The starting design was a 63-residue minibinder with two helices, modelled against a polyhydroxyalkanoic acid system protein from Planctomycetia (possibly a single domain of it).

Target sequence: MIKRYSYQLLTAVADLQTEIYKHTKKPSMPKLLTAVEHSLGKESAKATLSSFMDEALQTYGDSVDDVQSQWNDYELEFSFKAMGMTVSGQLIVADDVVTVNGKIPFALSMFRGKIERTMEDALRKALQ

Starting binder sequence: SSSPSEEERRRYRRILEEAKRDLAREVIEELERRGVNDEEERRRAVRMAQQLMMGLFAPAPHQ

Backbone model:
Amino acid sequence: MIKRYSYQLLTAVADLQTEIYKHTKKPSMPKLLTAVEHSLGKESAKATLSSFMDEALQTYGDSVDDVQSQWNDYELEFSFKAMGMTVSGQLIVADDVVTVNGKIPFALSMFRGKIERTMEDALRKALQ
Amino acid sequence: SSSPSEEERRRYRRILEEAKRDLAREVIEELERRGVNDEEERRRAVRMAQQLMMGLFAPAPHQ
Repeated sequence: MIKRYSYQLLTAVADLQTEIYKHTKKPSMPKLLTAVEHSLGKESAKATLSSFMDEALQTYGDSVDDVQSQWNDYELEFSFKAMGMTVSGQLIVADDVVTVNGKIPFALSMFRGKIERTMEDALRKALQ
Repeated sequence: SSSPSEEERRRYRRILEEAKRDLAREVIEELERRGVNDEEERRRAVRMAQQLMMGLFAPAPHQ
């Protein structure tokens, strides 16, 4: 007898998300929202973020699939696949703040706050 | 110039590597709190969380 409770949390969450998906046409996905203040002005902030995101792509581009993104002025619309699920959102650059919002897989909802804080800290450092 | 210097790219890379490590640590700590001790399950959760965060840094198309 070696069945452990170590699988319960992740297995249960993954199974639940699969069952919800089977029983609904479009399950509601948890939202991620963060904002980072800066003093660069929107043109410099956009240039900095574009460079930062290019480095992220070069370093970790193999971690995600089906990446699509497009700038329209100071708004970046993006989507990608992670774990077979589509993630989408937008990044908005204003003169004094950058806002990121997106929809994330339910299986990661317990880590949403950690993801938001870690991302916020990284963006704050990049926008210095 | 509009292109980042090599020094700036190294700085961005350090920021990204630190963020990746910090997120992995926090995910593992949360799983430990919840009694999830299986290494494969921990690695999967870390991979999932890191993939989400790196994707949310928006892989920008180059050019």

Nothing here was measured: the structures were predicted, and every statement about binding was inferred from them.

The binder's first helix lay along the target's helices. Its Tyr12, Ile15 and Leu16 gathered around target Phe52, while its Arg13, Glu18 and Glu30 formed salt bridges with target Glu55, Lys125 and Lys114, respectively. The second helix set Leu52, Leu56 and Phe57 against a hydrophobic surface that included target Phe78, Phe80, Val87 and Met119. Each mutant was made from and compared with the template, the best design so far, which at first was the starting design.

## I15W and N37Q

With I15W and N37Q, the mutant was a far poorer predicted binder. In the first helix, Ile15 had touched target Phe52, Ala122, Lys125 and Ala126. Tryptophan gave up Phe52 and Ala126 for target Asp121, and binder Arg11 and Tyr12 also lost contacts, suggesting that the ring was too bulky. Loop position 37 made no lasting contact either way.

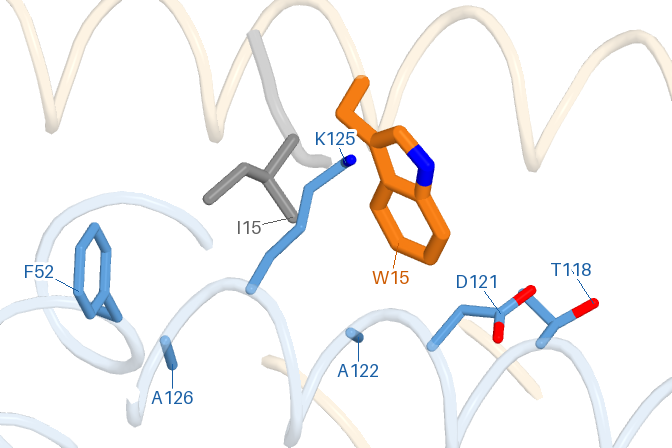
I15W, with the old side chain in gray, the new one in orange, and target residues including Phe52, Ala122 and Lys125 in blue. Each close-up shows one of several predicted models, with close polar atoms joined by dashes; some don't hold up in repeat predictions, and the text doesn't count them.

## A19H and M48E

A19H with M48E left predicted binding about the same. His19 in the first helix reached further than alanine and hydrogen-bonded to target Asp121. In the second helix, Glu48 exchanged methionine's contact with target Leu108 for a hydrogen bond to target Tyr7. Binder Glu30 lost its salt bridge, so gains and losses may have cancelled.

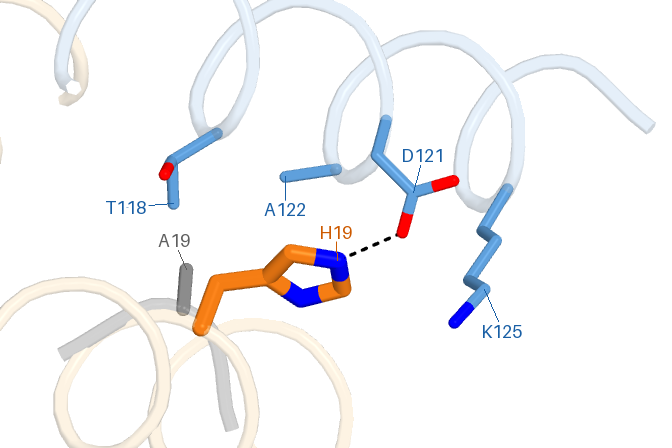
A19H beside target Thr118, Asp121, Ala122 and Lys125.

## H62S

H62S made no clear difference to predicted binding. Histidine in the binder's C-terminal tail had no stable partner, and serine only grazed target Asp54.

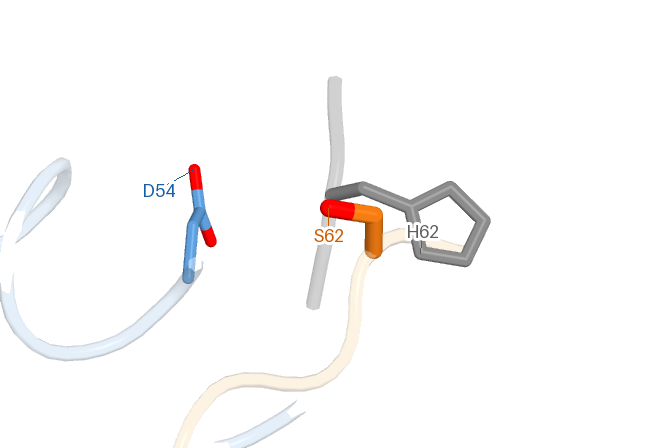
H62S near target Asp54.

## R13K and D38V

R13K and D38V made the design far less likely to bind, by the model. Lys13 still lay against target Glu55 but lacked arginine's salt bridge, so keeping the charge did not keep the interaction. In the connecting loop, Val38 lost aspartate's faint contact with target Tyr7. The missing bridge is a plausible cause, although valine may also have suited the loop poorly.

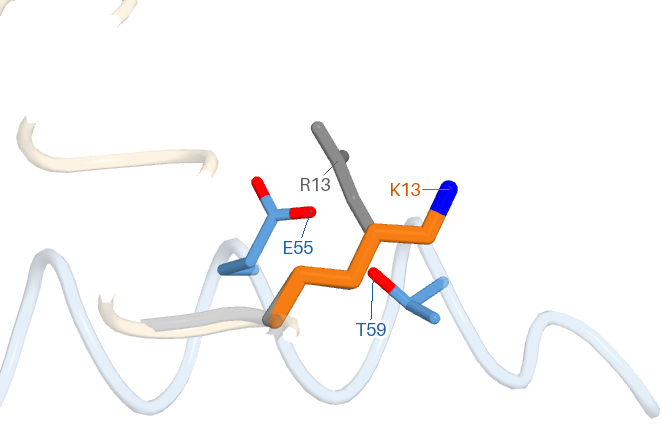
R13K with target Glu55 and Thr59.

## E17N

The E17N mutant was predicted to bind about as well as the template. Glu17 in the first helix had only brushed target Tyr60, and asparagine hydrogen-bonded to it without evident benefit.

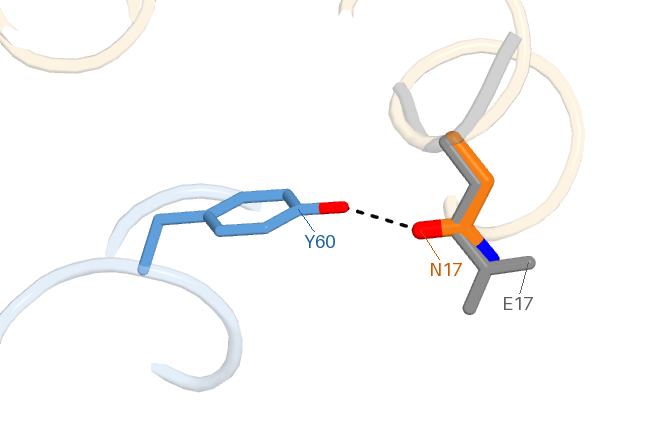
E17N beside target Tyr60.

## Y12M and A49H

Y12M with A49H was predicted to bind more weakly. Met12 kept tyrosine's target partners, Ser51, Phe52 and Glu55, though binder Pro4 left Ser51. In the second helix, Ala49 had sat near target Leu108 and Ile115, whereas histidine leaned on target Phe111. Either losing the ring at 12 or crowding at 49 could explain the result.

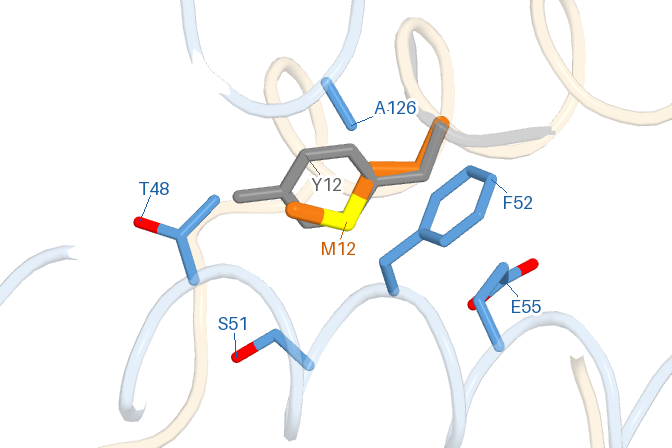
Y12M with target Ser51, Phe52 and Glu55.

## R11N and E18P

Combining R11N and E18P gave a much poorer predicted binder. Arg11 had hydrogen-bonded to the backbone of target Lys125, and Glu18 had paired with its charge. Neither replacement held a target contact. Proline, which lacks a backbone amide hydrogen, may also have disturbed the first helix.

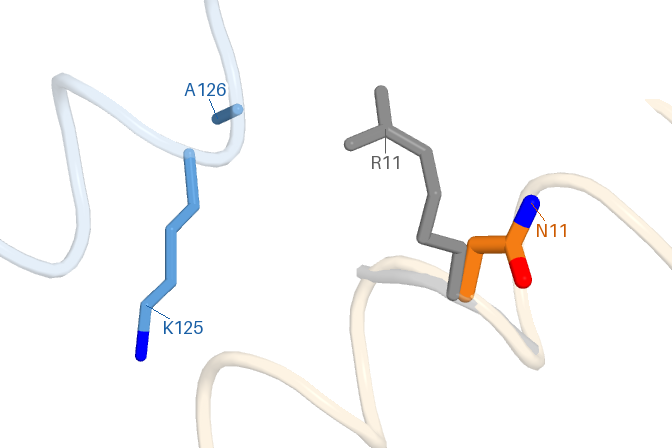
R11N near target Lys125 and Ala126.

## R9Q and L23E

By the model, R9Q with L23E was less likely to bind. Position 9 stayed at the fringe of target Glu55. Further along the first helix, Glu23 kept leucine's contact with target Ile115, lost target Lys114 and hydrogen-bonded to target Thr118. Placing a charge against a hydrophobic side chain may have cost more than that bond returned.

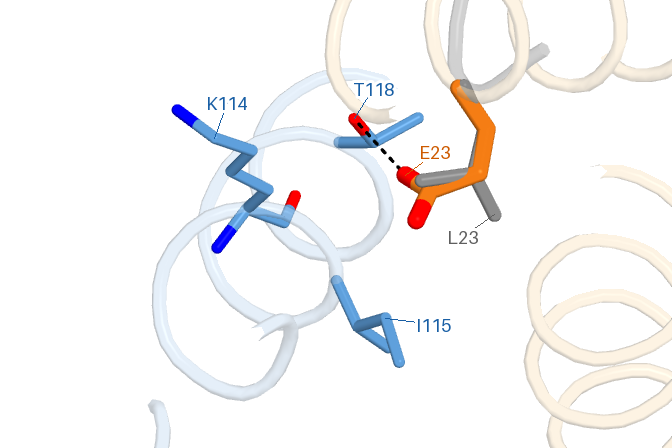
L23E among target Lys114, Ile115 and Thr118.

## V27G and A60F

Predicted binding weakened with V27G and A60F. In the tail, Phe60 kept alanine's contact with target Met53 and added target Leu76. Gly27, however, largely lost valine's hold on target Phe111, and binder Glu30 left that ring too. Glycine may have both thinned this patch and loosened the first helix.

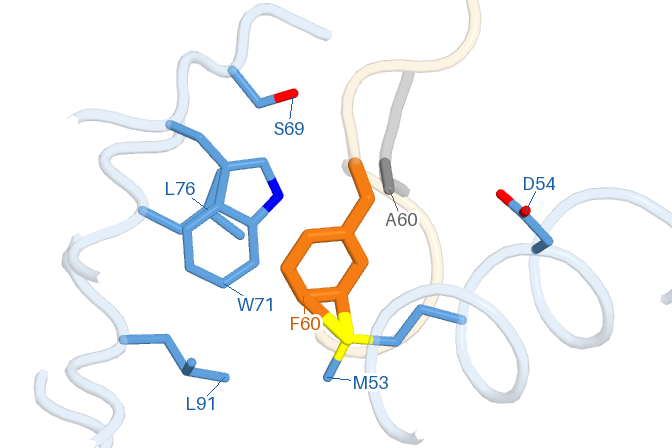
A60F with target Met53, Trp71 and Leu76.

## Y12M and G35Y

Y12M paired with G35Y was predicted to bind far more weakly. Met12 lacked tyrosine's contact with target Ser51, and Tyr35 skimmed target Met110, which the loop glycine had not reached. The binder shifted, and its Met48 left target Met83 and Leu108. Since Y12M had fared less badly alongside A49H, replacing a flexible glycine may have added to the damage.

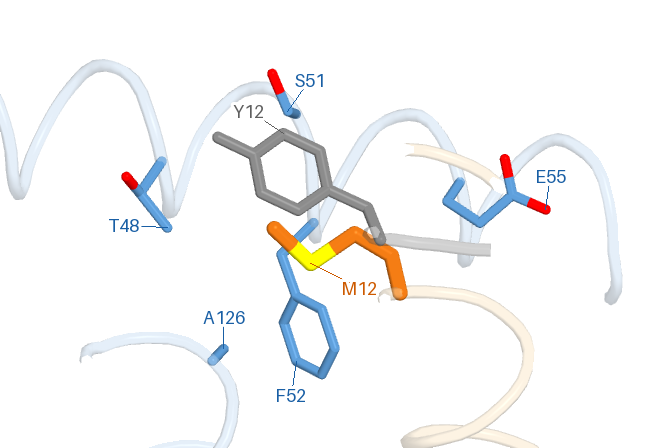
Y12M beside target Thr48, Ser51, Phe52 and Glu55.

## E18Y and L23K

The mutant carrying E18Y and L23K was much less likely to bind, by the model. It could not be placed reliably on the target, so its contacts are unknown. Tyrosine removed the charge that had paired with target Lys125, and lysine put a positive charge where leucine had met target Lys114 and Ile115. Both could have contributed.

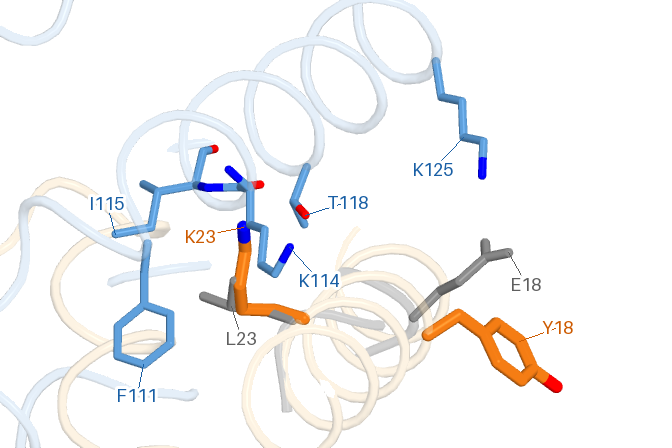
E18Y and L23K overlaid on the template's pose, with target Lys114, Ile115 and Lys125.

## Y12H and G35L

Y12H and G35L produced a poorer predicted binder. His12 retained tyrosine's target partners and position 35 stayed clear of the target, so the contacts do not explain the decline.

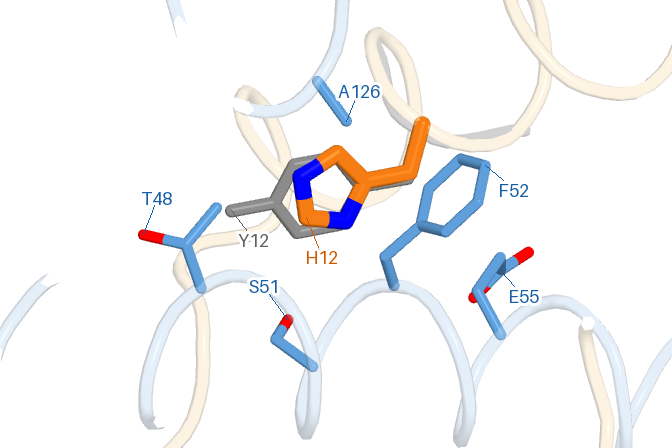
Y12H with target Ser51, Phe52 and Glu55.

## L56I

L56I was predicted to bind more tightly and replaced the starting design as the template. In the second helix, isoleucine kept leucine's contacts with target Phe78, Phe80 and Met119 but lost target Leu32, while binder Ala49 settled against target Ile115. The two side chains are the same size, so branching nearer the backbone probably fitted this hydrophobic surface better.

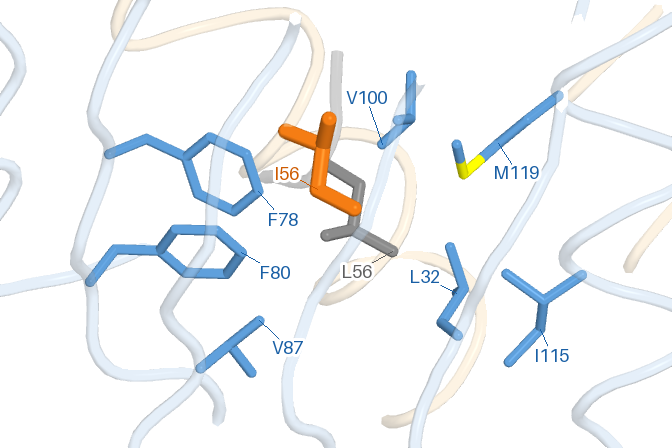
L56I among target Leu32, Phe78, Phe80 and Met119.

## P61G

Adding P61G to the new template left predicted binding essentially unchanged, and it was not kept. The tail proline had lightly touched target Asp54 and Ser69, and glycine met target Leu57 just as lightly.

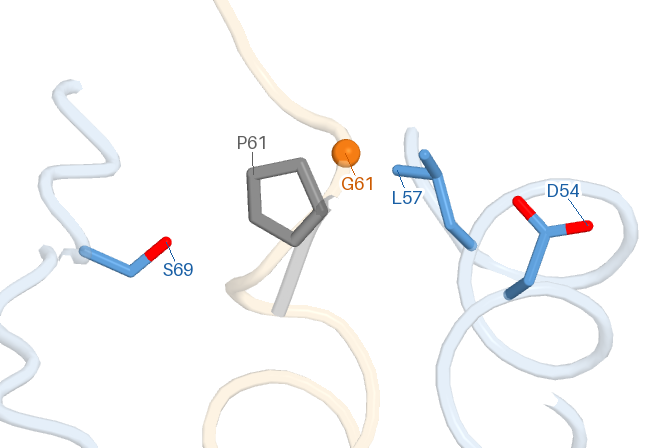
P61G near target Asp54, Leu57 and Ser69.

## E17D

E17D was about as likely to bind as the template, by the model. Like asparagine earlier, aspartate turned a glancing contact with target Tyr60 into a hydrogen bond. Such a bond may merely replace one made with water.

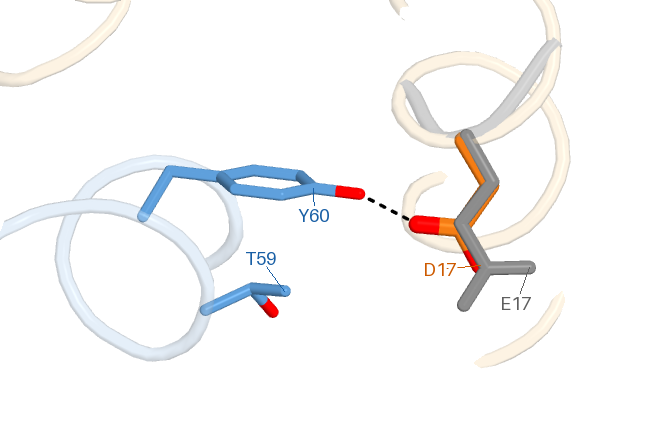
E17D beside target Thr59 and Tyr60.

## E26I and F57W

Predicted binding fell steeply with E26I and F57W. In the first helix, Ile26 still touched target Lys114 but could not form the salt bridge that glutamate made in this template, and binder Leu23 lost that lysine. Trp57 kept phenylalanine's target partners, Phe52, Met119, Ala122 and Leu123. The lost charge pair, a strained fit of the larger ring, or both may have been responsible.

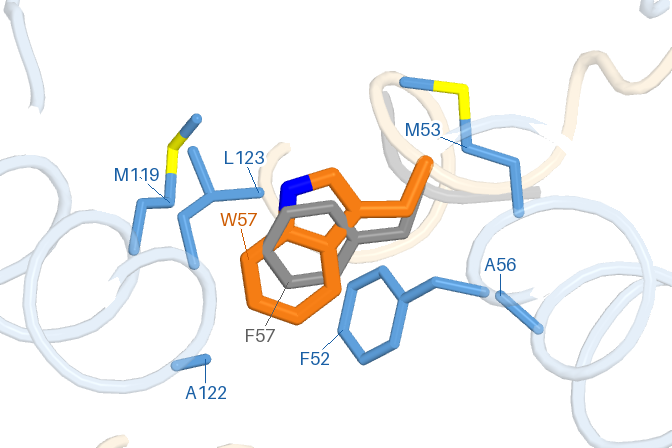
F57W among target Phe52, Met119, Ala122 and Leu123.

## M53S

M53S was a poorer predicted binder. Methionine in the second helix had rested against target Thr118 and Met119, which serine scarcely reached, and binder Ala49 lost target Ile115. A short polar side chain probably left this space underfilled.

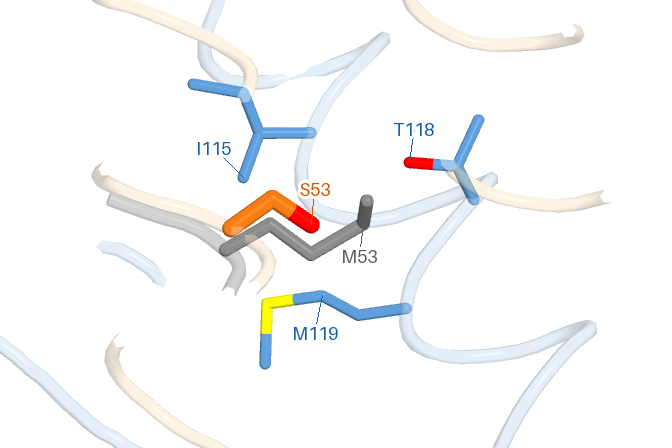
M53S with target Ile115, Thr118 and Met119.

## L52D and A60M

L52D with A60M was predicted to bind far more weakly. Leu52 had nestled among target Val87, Ile104, Leu108 and Ile115, and aspartate lost both isoleucines. Met60 improved on alanine's slight contact, touching target Val67 and making a backbone hydrogen bond to target Ser69. Burying a charge at 52 probably outweighed those additions.

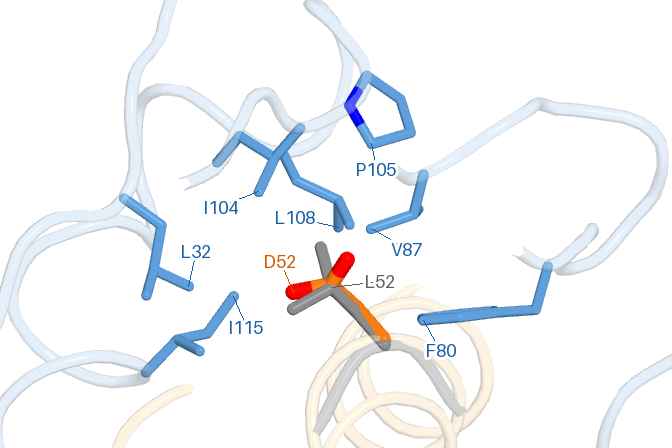
L52D among target Val87, Ile104, Leu108 and Ile115.

## A49S and P59A

A49S and P59A gave a better predicted binder, and both mutations were kept. Ser49 touched target Ile115 more lightly than alanine had. Pro59 had only skirted target Val67 and Ser69 in the template, whereas Ala59 made a backbone hydrogen bond to Ser69 and met target Phe78. Binder Ala60 gained target Leu57 and binder Pro61 gained target Ser69 and Trp71, although binder Gln51 lost its hydrogen bond to target Ser63. Removing proline may have let the tail settle against the target's strands, but neither mutation was tested alone.

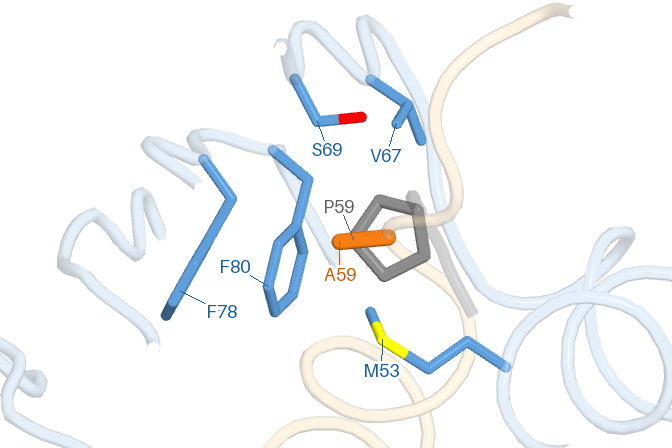
P59A with target Val67, Ser69 and Phe78.

## The final design

The best design carried A49S, L56I and P59A. It was a better predicted binder than the starting design, and its interface was modelled with confidence.

Final binder sequence: SSSPSEEERRRYRRILEEAKRDLAREVIEELERRGVNDEEERRRAVRMSQQLMMGIFAAAPHQ

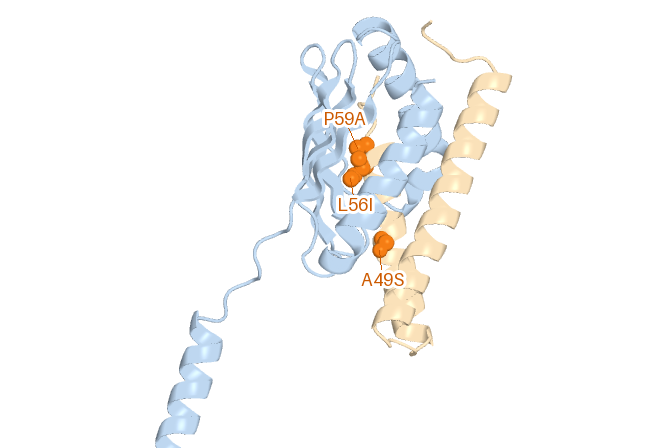
The final complex, with the target in pale blue, the binder in pale orange, and the side chains from A49S, L56I and P59A as orange spheres.

## What this target wants

The predictions favored a closely fitted hydrophobic core on the binder's second helix: leucine at 52, a long nonpolar side chain at 53, isoleucine at 56 against target Phe78 and Phe80, and phenylalanine at 57. Single mutations supported the choices at 53 and 56, while most other preferences came from paired mutations and are less certain.

On the first helix, the favored designs kept Tyr12 and Ile15 against target Phe52, Leu23 against target Ile115, and Val27 against target Phe111. They also kept arginine at 11 and 13, facing the target's Lys125 backbone and Glu55, and glutamate at 18 and 26, facing target Lys125 and Lys114. In the tail, alanine at 59 was favored in company with serine at 49.

The predictions argued against charges at 23 or 52, tryptophan at 15 or 57, very small residues at 27 or 53, proline within the first helix, and bulky replacements for Gly35. The changes tried at binder positions 17, 61 and 62 mattered little, even when they added a hydrogen bond.